# A minibinder interface on a betaproteobacterial transcriptional regulator

A phenylalanine sits beside a histidine in a loop of the target, a transcriptional regulator from Betaproteobacteria. From there the site extends across a helical surface bearing leucines and lysines. Every structure and binding effect described here is a computational prediction, not a measurement.

Target sequence: MSQSSESVVTASTSTFEKTLLVVLGEASLEKPLLKLAKLMGALGYTVHDVRGGGSWGTRDALWEADRSIELKFICAPDVAHSMANAIIANYAEHFALSLYLSPVEVLRGHKF

Starting binder sequence: MSSPLKNARLKRLAPLLLAIEVLYYRAANGRTSPEIARRYFRRFAEQFETLTPEEQEEFLEFFADDDDDDF

In silico complex, binder last:
């Protein structure tokens, strides 16, 4: 079974390369970011309530006053990067959030 | 059901509008200066004015028909 995309072993199950965008931020961002994701072409999402801290724009008082969430989107690489850039450009200055992108392989590519 | 916006200019506008909604909500609750929301609105209005009438209509109708339950 292959552990990388360059393995010479052919798997019997097709996989598709997509990009995972993870947004960690304040709960007030859930609705706007879900609407933005839909507008930009994401087909689905996952949201989790989380607790966290650090340098991602949260001061202790503001962080303690608000719930934190984690949003996940798996979509085409160009969509994920466009979403990440839009979120950074318009939200990072005044909202507590952190983002990261990760390549992923999915088994049902039309779902993503 | 809403379609993704295809025009790059329309995609740049949506984040501004959605941020404005949150910023006004936070300002109403005393958590953010309302001046921040007004600055975002000015940027949105300036960019919106550069759209053609057809693009303006598409943008406004898209938000009028949006339903978050149908993601």

The binder has three helices. Helix 1 runs from the target's Leu39 to its Phe95, helix 2 meets target His94, and helix 3 and the tail lie near target Lys35 and Lys38. Each mutant is made from, and compared with, the baseline, meaning the best design so far. All replacements are in the binder.

## The start of helix 1

Pro4→Arg leaves predicted binding unchanged and is not kept. The proline rests against target Gly41, while the arginine finds no lasting partner, which suggests that this contact contributes little.

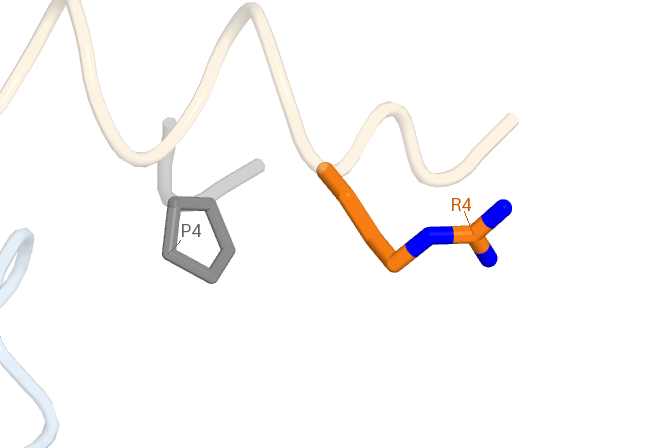
Pro4→Arg, with the old binder laid onto the new pose; close-ups show old side chains in gray, new ones in orange and target residues, none near enough here, in blue. Dashes in these pictures mark polar contacts in a single prediction; the text counts only contacts that most of the models share.

Leu5→Ala/Pro15→Asn ranks better and becomes the baseline. Position 5 gives up its packing and backbone hydrogen bond with target Leu39, which binder Lys11 now contacts. Asn15 stays against target Leu36 but drops the proline's contacts with Asn90 and Tyr91, and binder Tyr40 loses a hydrogen bond to the target's Asn90 backbone. These changes, mostly losses, do not readily explain the gain.

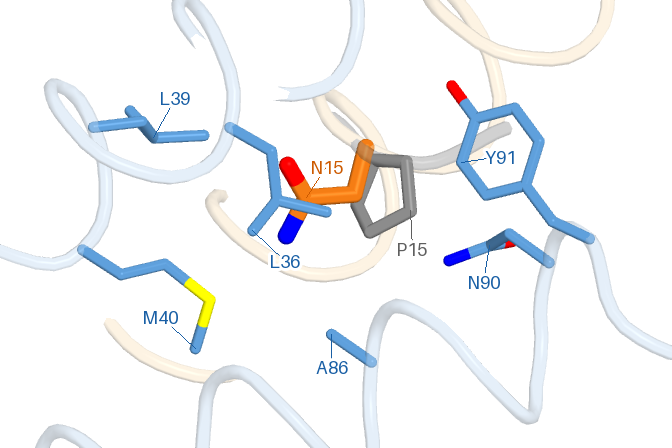
Pro15→Asn, with target Leu36, Leu39, Asn90 and Tyr91.

## Around target His94 and Phe95

Tyr40→Glu, in helix 2, is predicted to weaken binding, so tyrosine stays. Both side chains lie against target His94, and glutamate adds a hydrogen bond to it, but also brings a negative charge close to target Glu93. Repulsion, along with a lost backbone hydrogen bond from binder Ala19 to target Tyr91, probably outweighs that bond and some new packing by helix 1.

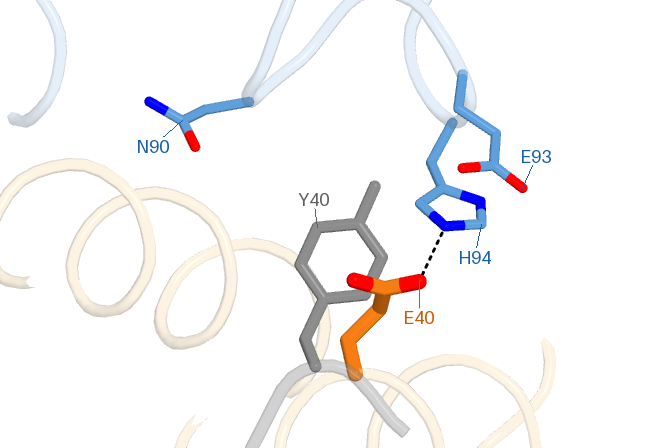
Tyr40→Glu beside target Asn90, Glu93 and His94.

With Val22→Gln in helix 1, predicted binding is improved, and the replacement is carried forward. Glutamine sits against target Pro32 and Phe95 as valine does, while binder Tyr40 gains a hydrogen bond to target Glu93. The longer side chain may suit this spot by preserving the packing while offering a polar tip.

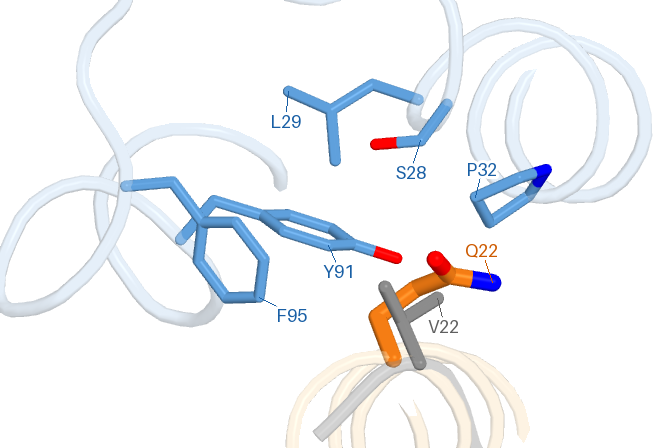
Val22→Gln among target Ser28, Pro32 and Phe95.

Leu16→Trp ranks far worse and is dropped. Either residue at this helix 1 position only grazes target Asn90, so the contacts do not account for the loss. The bulky indole might disturb the binder's own packing.

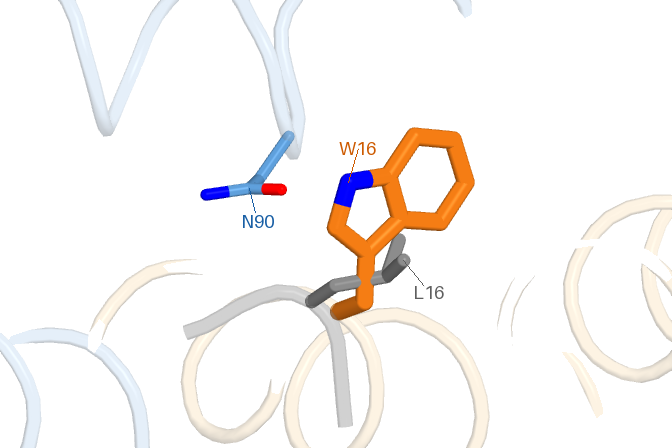
Leu16→Trp near target Asn90.

Leu18→Ile/Arg26→Lys/Tyr40→Trp is favored by the calculation, and all three replacements enter the baseline. Ile18 keeps the contact with target Lys35 and adds Pro32. Lys26 does what arginine does, forming a salt bridge with target Glu26, donating a hydrogen bond to the His94 backbone and lying against Phe95. Trp40 remains on target His94 and trades the hydrogen bond to Glu93 for packing against Asn90. The added packing is a plausible cause, though no single replacement can be credited.

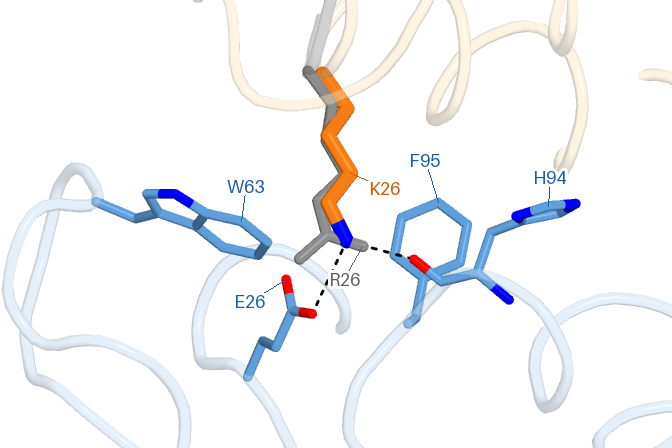
Arg26→Lys, with target Glu26, Trp63, His94 and Phe95.

## The tail and the faces of helices 1 and 2

Asp70→Glu is predicted to be harmless but brings no gain, and aspartate remains. This tail position hydrogen-bonds to target Lys38 through its backbone in both designs, which may be why side-chain length makes little difference.

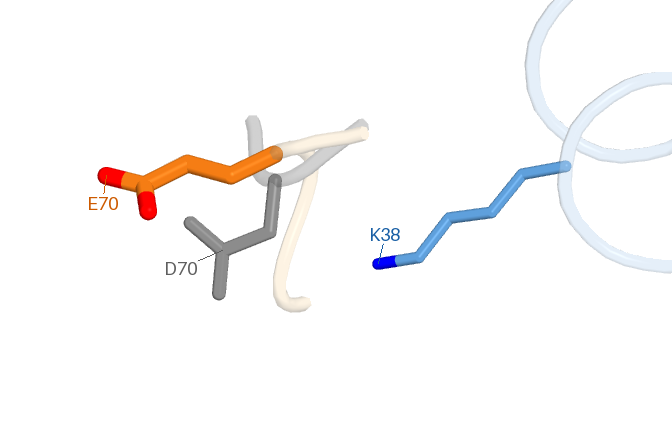
Asp70→Glu next to target Lys38.

For Glu21→Val/Ile36→Thr/Asp70→Gly, predicted binding is sharply reduced, and the baseline stands. Beforehand, Glu21 skims target Lys35, Ile36 lies against target His94, and Asp70 makes its backbone bond. The mutant cannot be placed reliably on the target, so its contacts are unknown. A more polar neighbor for the histidine, a less stable helix or a looser tail could each contribute.

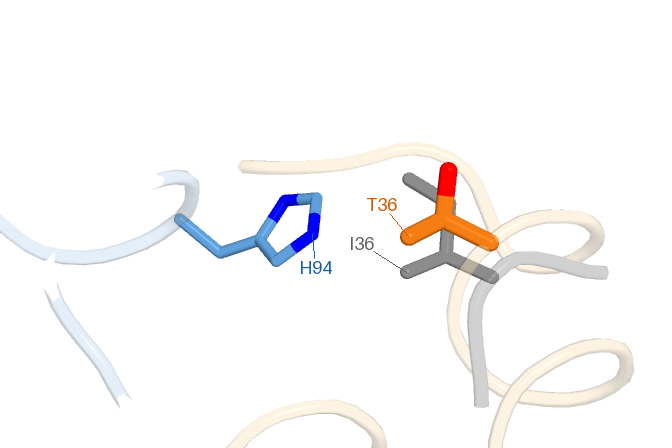
Ile36→Thr beside target His94.

Ile18→Val/Leu23→Lys/Arg39→Tyr is strongly disfavored and is discarded. In the baseline, Ile18 contacts target Pro32 and Lys35, Leu23 covers target His94 and Phe95, and binder Arg39 just reaches target Glu93 and His94. No dependable arrangement emerges for the mutant. Placing a charge against the two rings may be costly, but so may shortening residue 18 or removing a positive charge near the glutamate.

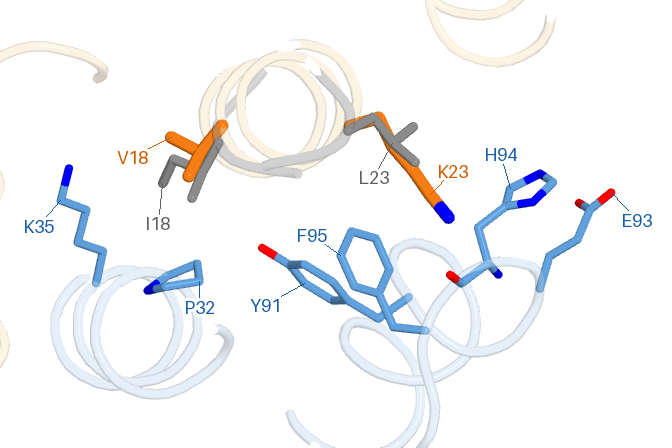
Leu23→Lys and Ile18→Val laid onto the earlier design's pose, with target Pro32, Lys35, His94 and Phe95.

Asn15→Gln ranks worse, so asparagine is retained. Glutamine still meets target Leu36 and also reaches Met40, but binder Lys11 loses its contact with target Leu39. The extra methylene seems to gain one contact at the expense of a neighboring one.

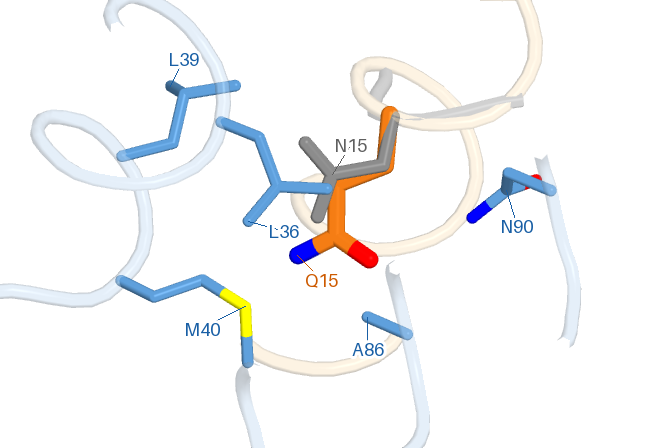
Asn15→Gln, with target Leu36, Leu39 and Met40.

Leu23→Val/Lys26→Tyr is predicted to be very harmful and is not adopted. Both original residues contact target His94 and Phe95, and the mutant's position on the target is uncertain. Valine has less reach than leucine, and tyrosine cannot replace the salt bridge to target Glu26, so either could be responsible.

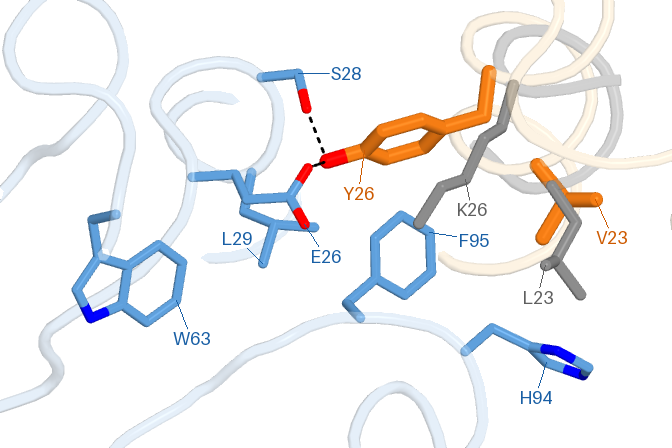
Lys26→Tyr and Leu23→Val near target Glu26, His94 and Phe95.

## The binder's connecting loop and helix 3

Ser33→Pro ranks far worse, leaving the baseline as it is. Neither residue holds a contact with the target, so the cause is probably indirect. Proline restricts the backbone and may reshape the loop that sets helix 2 against helix 1.

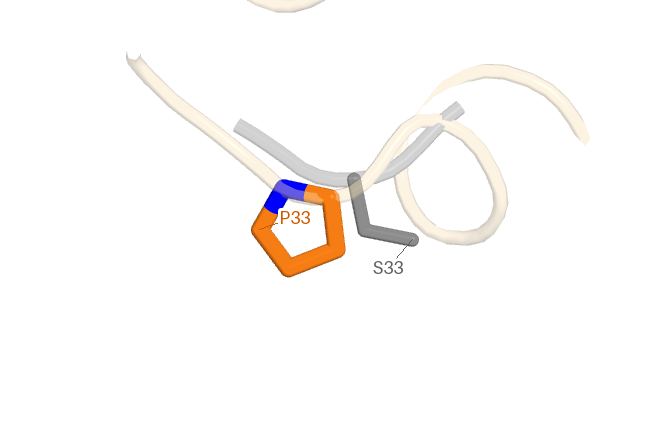
Ser33→Pro, with no target residue close enough to draw.

Asp65→Trp makes no appreciable difference to predicted binding and is not kept. The aspartate, in helix 3, only brushes target Lys38, and the tryptophan makes no persistent contact. A large hydrophobic group apparently adds nothing without a surface to rest on.

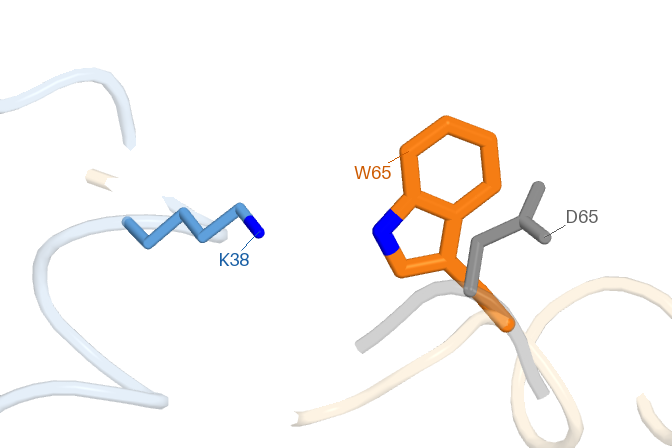
Asp65→Trp near target Lys38.

## Along the target helix bearing Leu36 and Leu39

Lys11→Arg/Asn15→Val/Asp70→Pro is predicted to weaken binding and is set aside. Arg11 keeps the contact with target Leu39, adds a hydrogen bond to its backbone and reaches Met40. Val15 stays on target Leu36, and Pro70 retains the backbone bond to target Lys38 while adding Leu34. These added contacts do not explain the loss, although replacing Asn15 is a feature shared with the disfavored glutamine mutant.

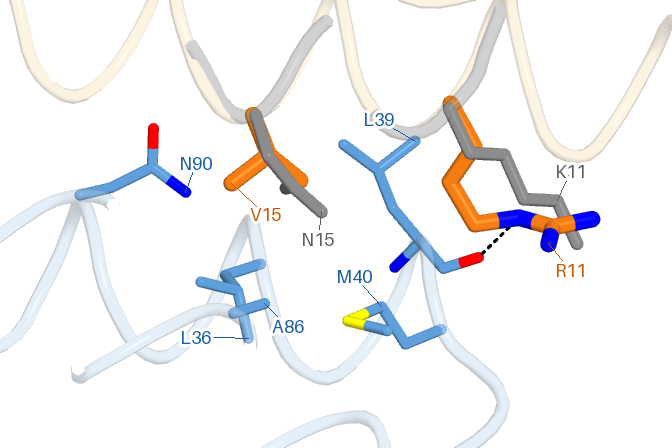
Asn15→Val and Lys11→Arg, with target Leu36, Leu39 and Met40.

With Asn15→Ala/Ile18→Leu/Asp65→Gly, predicted binding is reduced, and the baseline holds. Ala15 only skims target Leu36, where asparagine packs against it. Leu18 keeps target Lys35 but exchanges Pro32 for Leu36, and Gly65 loses a marginal contact with target Lys38. Thinner packing at position 15 is one possible cause, and glycine's low helix propensity is another.

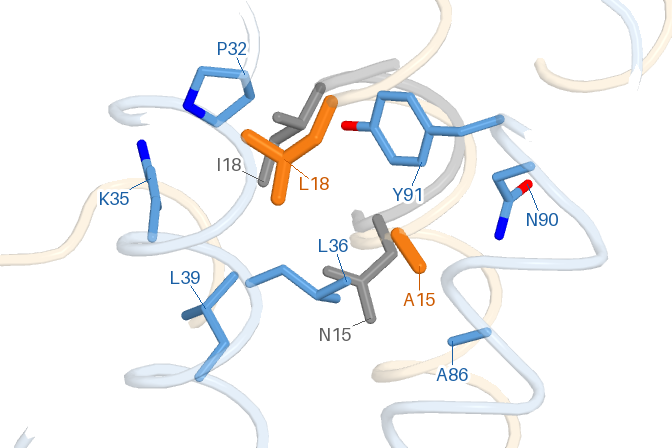
Ile18→Leu and Asn15→Ala among target Pro32, Lys35, Leu36 and Asn90.

Leu16→Met/Asn29→Tyr/Phe71→Ala ranks worse and is not carried forward. Position 16 still only grazes target Asn90, and position 29 has no stable partner in either design. The binder's terminal Phe71, however, nestles among target Leu34, Ala37, Lys38 and the loop from Ala42 to Tyr45. Alanine loses all of this, and the bond from binder Asp70 to target Lys38 also disappears. Release of the tail is the likeliest cause, though it is not tested alone.

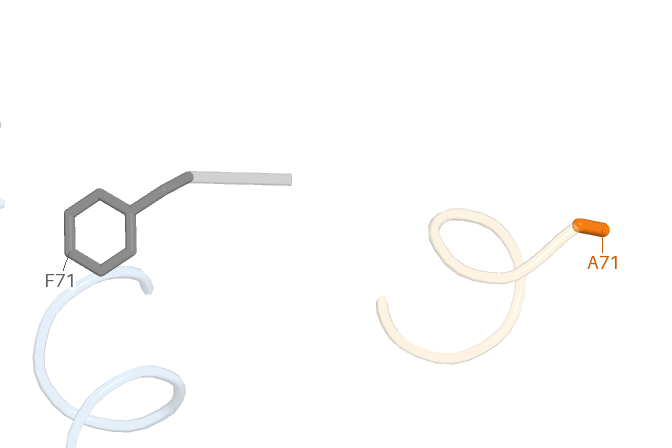
Phe71→Ala, with the old binder laid onto the new pose and no target residue close enough to draw.

## The ends of helices 1 and 3

Gln22→Asn/Phe62→Trp is predicted to weaken binding greatly and is dropped. In the baseline, Gln22 lies against target Pro32 and Phe95, and Phe62 against target Leu39. The mutant yields no trustworthy model of the complex. Asparagine may be too short to preserve the packing, or tryptophan too large for its place in helix 3.

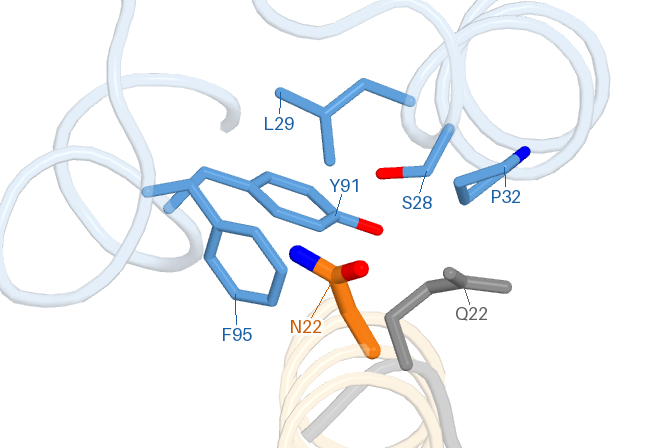
Gln22→Asn laid onto the earlier design's pose, with target Ser28, Pro32 and Phe95.

Lys26→Gln is heavily disfavored by the calculation, so lysine stays. The lysine engages target Glu26, His94 and Phe95 together, and without it the binder has no well-defined placement. Glutamine can donate hydrogen bonds but cannot form a salt bridge. Since arginine and lysine both support this interface, while both mutants with a neutral residue here rank far worse, positive charge appears important, perhaps together with reach.

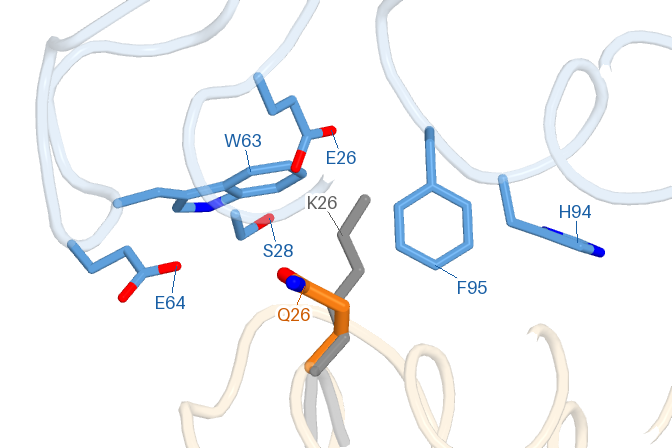
Lys26→Gln laid onto the earlier design's pose, with target Glu26, His94 and Phe95.

Asp66→Leu, in binder helix 3, is predicted to strengthen binding and is adopted. The aspartate forms a salt bridge with target Lys35 in the starting design, but hardly reaches it in the baseline. Leucine instead lightly touches target Leu39. Farther away, new hydrogen bonds join binder Gln22 to the target's Ser28 backbone and binder Trp40 to target His94. With so little direct contact, the gain may come from a steadier helix or a small shift in how the binder sits.

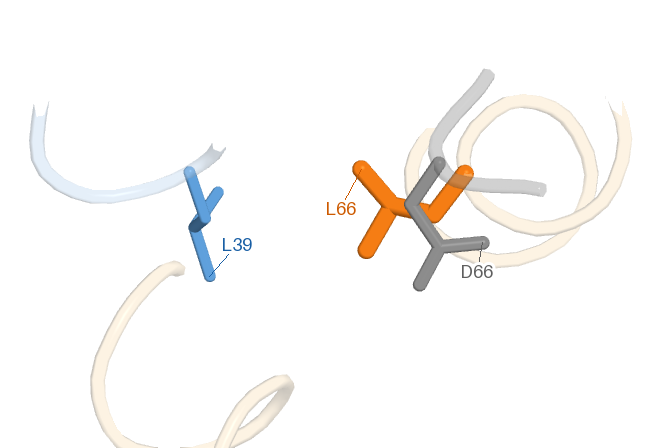
Asp66→Leu beside target Leu39.

## The interface as a whole

The best design carries Leu5→Ala/Pro15→Asn/Leu18→Ile/Val22→Gln/Arg26→Lys/Tyr40→Trp/Asp66→Leu. It ranks far better than the start, and its interface is predicted with confidence.

Final binder sequence: MSSPAKNARLKRLANLLIAIEQLYYKAANGRTSPEIARRWFRRFAEQFETLTPEEQEEFLEFFADLDDDDF

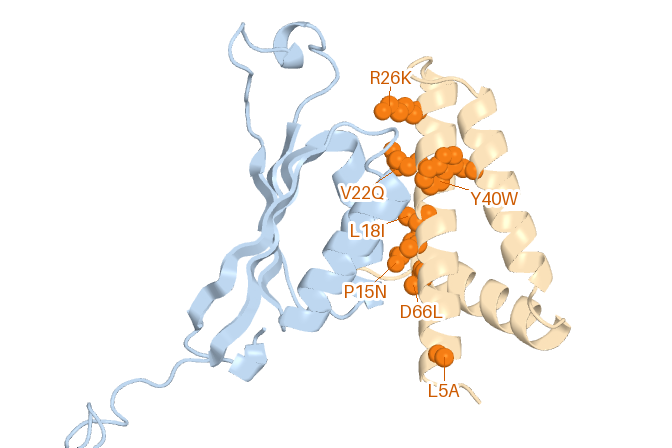
The final complex, with the target in pale blue, the binder in pale orange and side chains that differ from the start as orange spheres.

The predictions favor a binder that surrounds the target's His94 and Phe95. The clearest preference is for a long, positively charged side chain at binder position 26, paired with target Glu26. Glutamine is preferred to valine at 22, and an aromatic residue to an acid at 40, near target Glu93. Hydrophobic Leu23 and Ile36 complete the binder's cover of the rings, though they are changed only in combinations.

Along the target helix, the favored binder has asparagine at 15, isoleucine at 18, and Lys11 and Phe62 against target Leu39. An aromatic residue at 71 appears to anchor the tail. The final model also pairs binder Arg31, Asp67 and Asp69 with target Asp66, Lys35 and Lys38, respectively, but no mutant tests these salt bridges.

The calculations argue against neutralizing binder position 26, placing an acid at 40 or lengthening Asn15. They also strongly disfavor tryptophan at 16 and proline at 33, even though those positions have little or no contact with the target.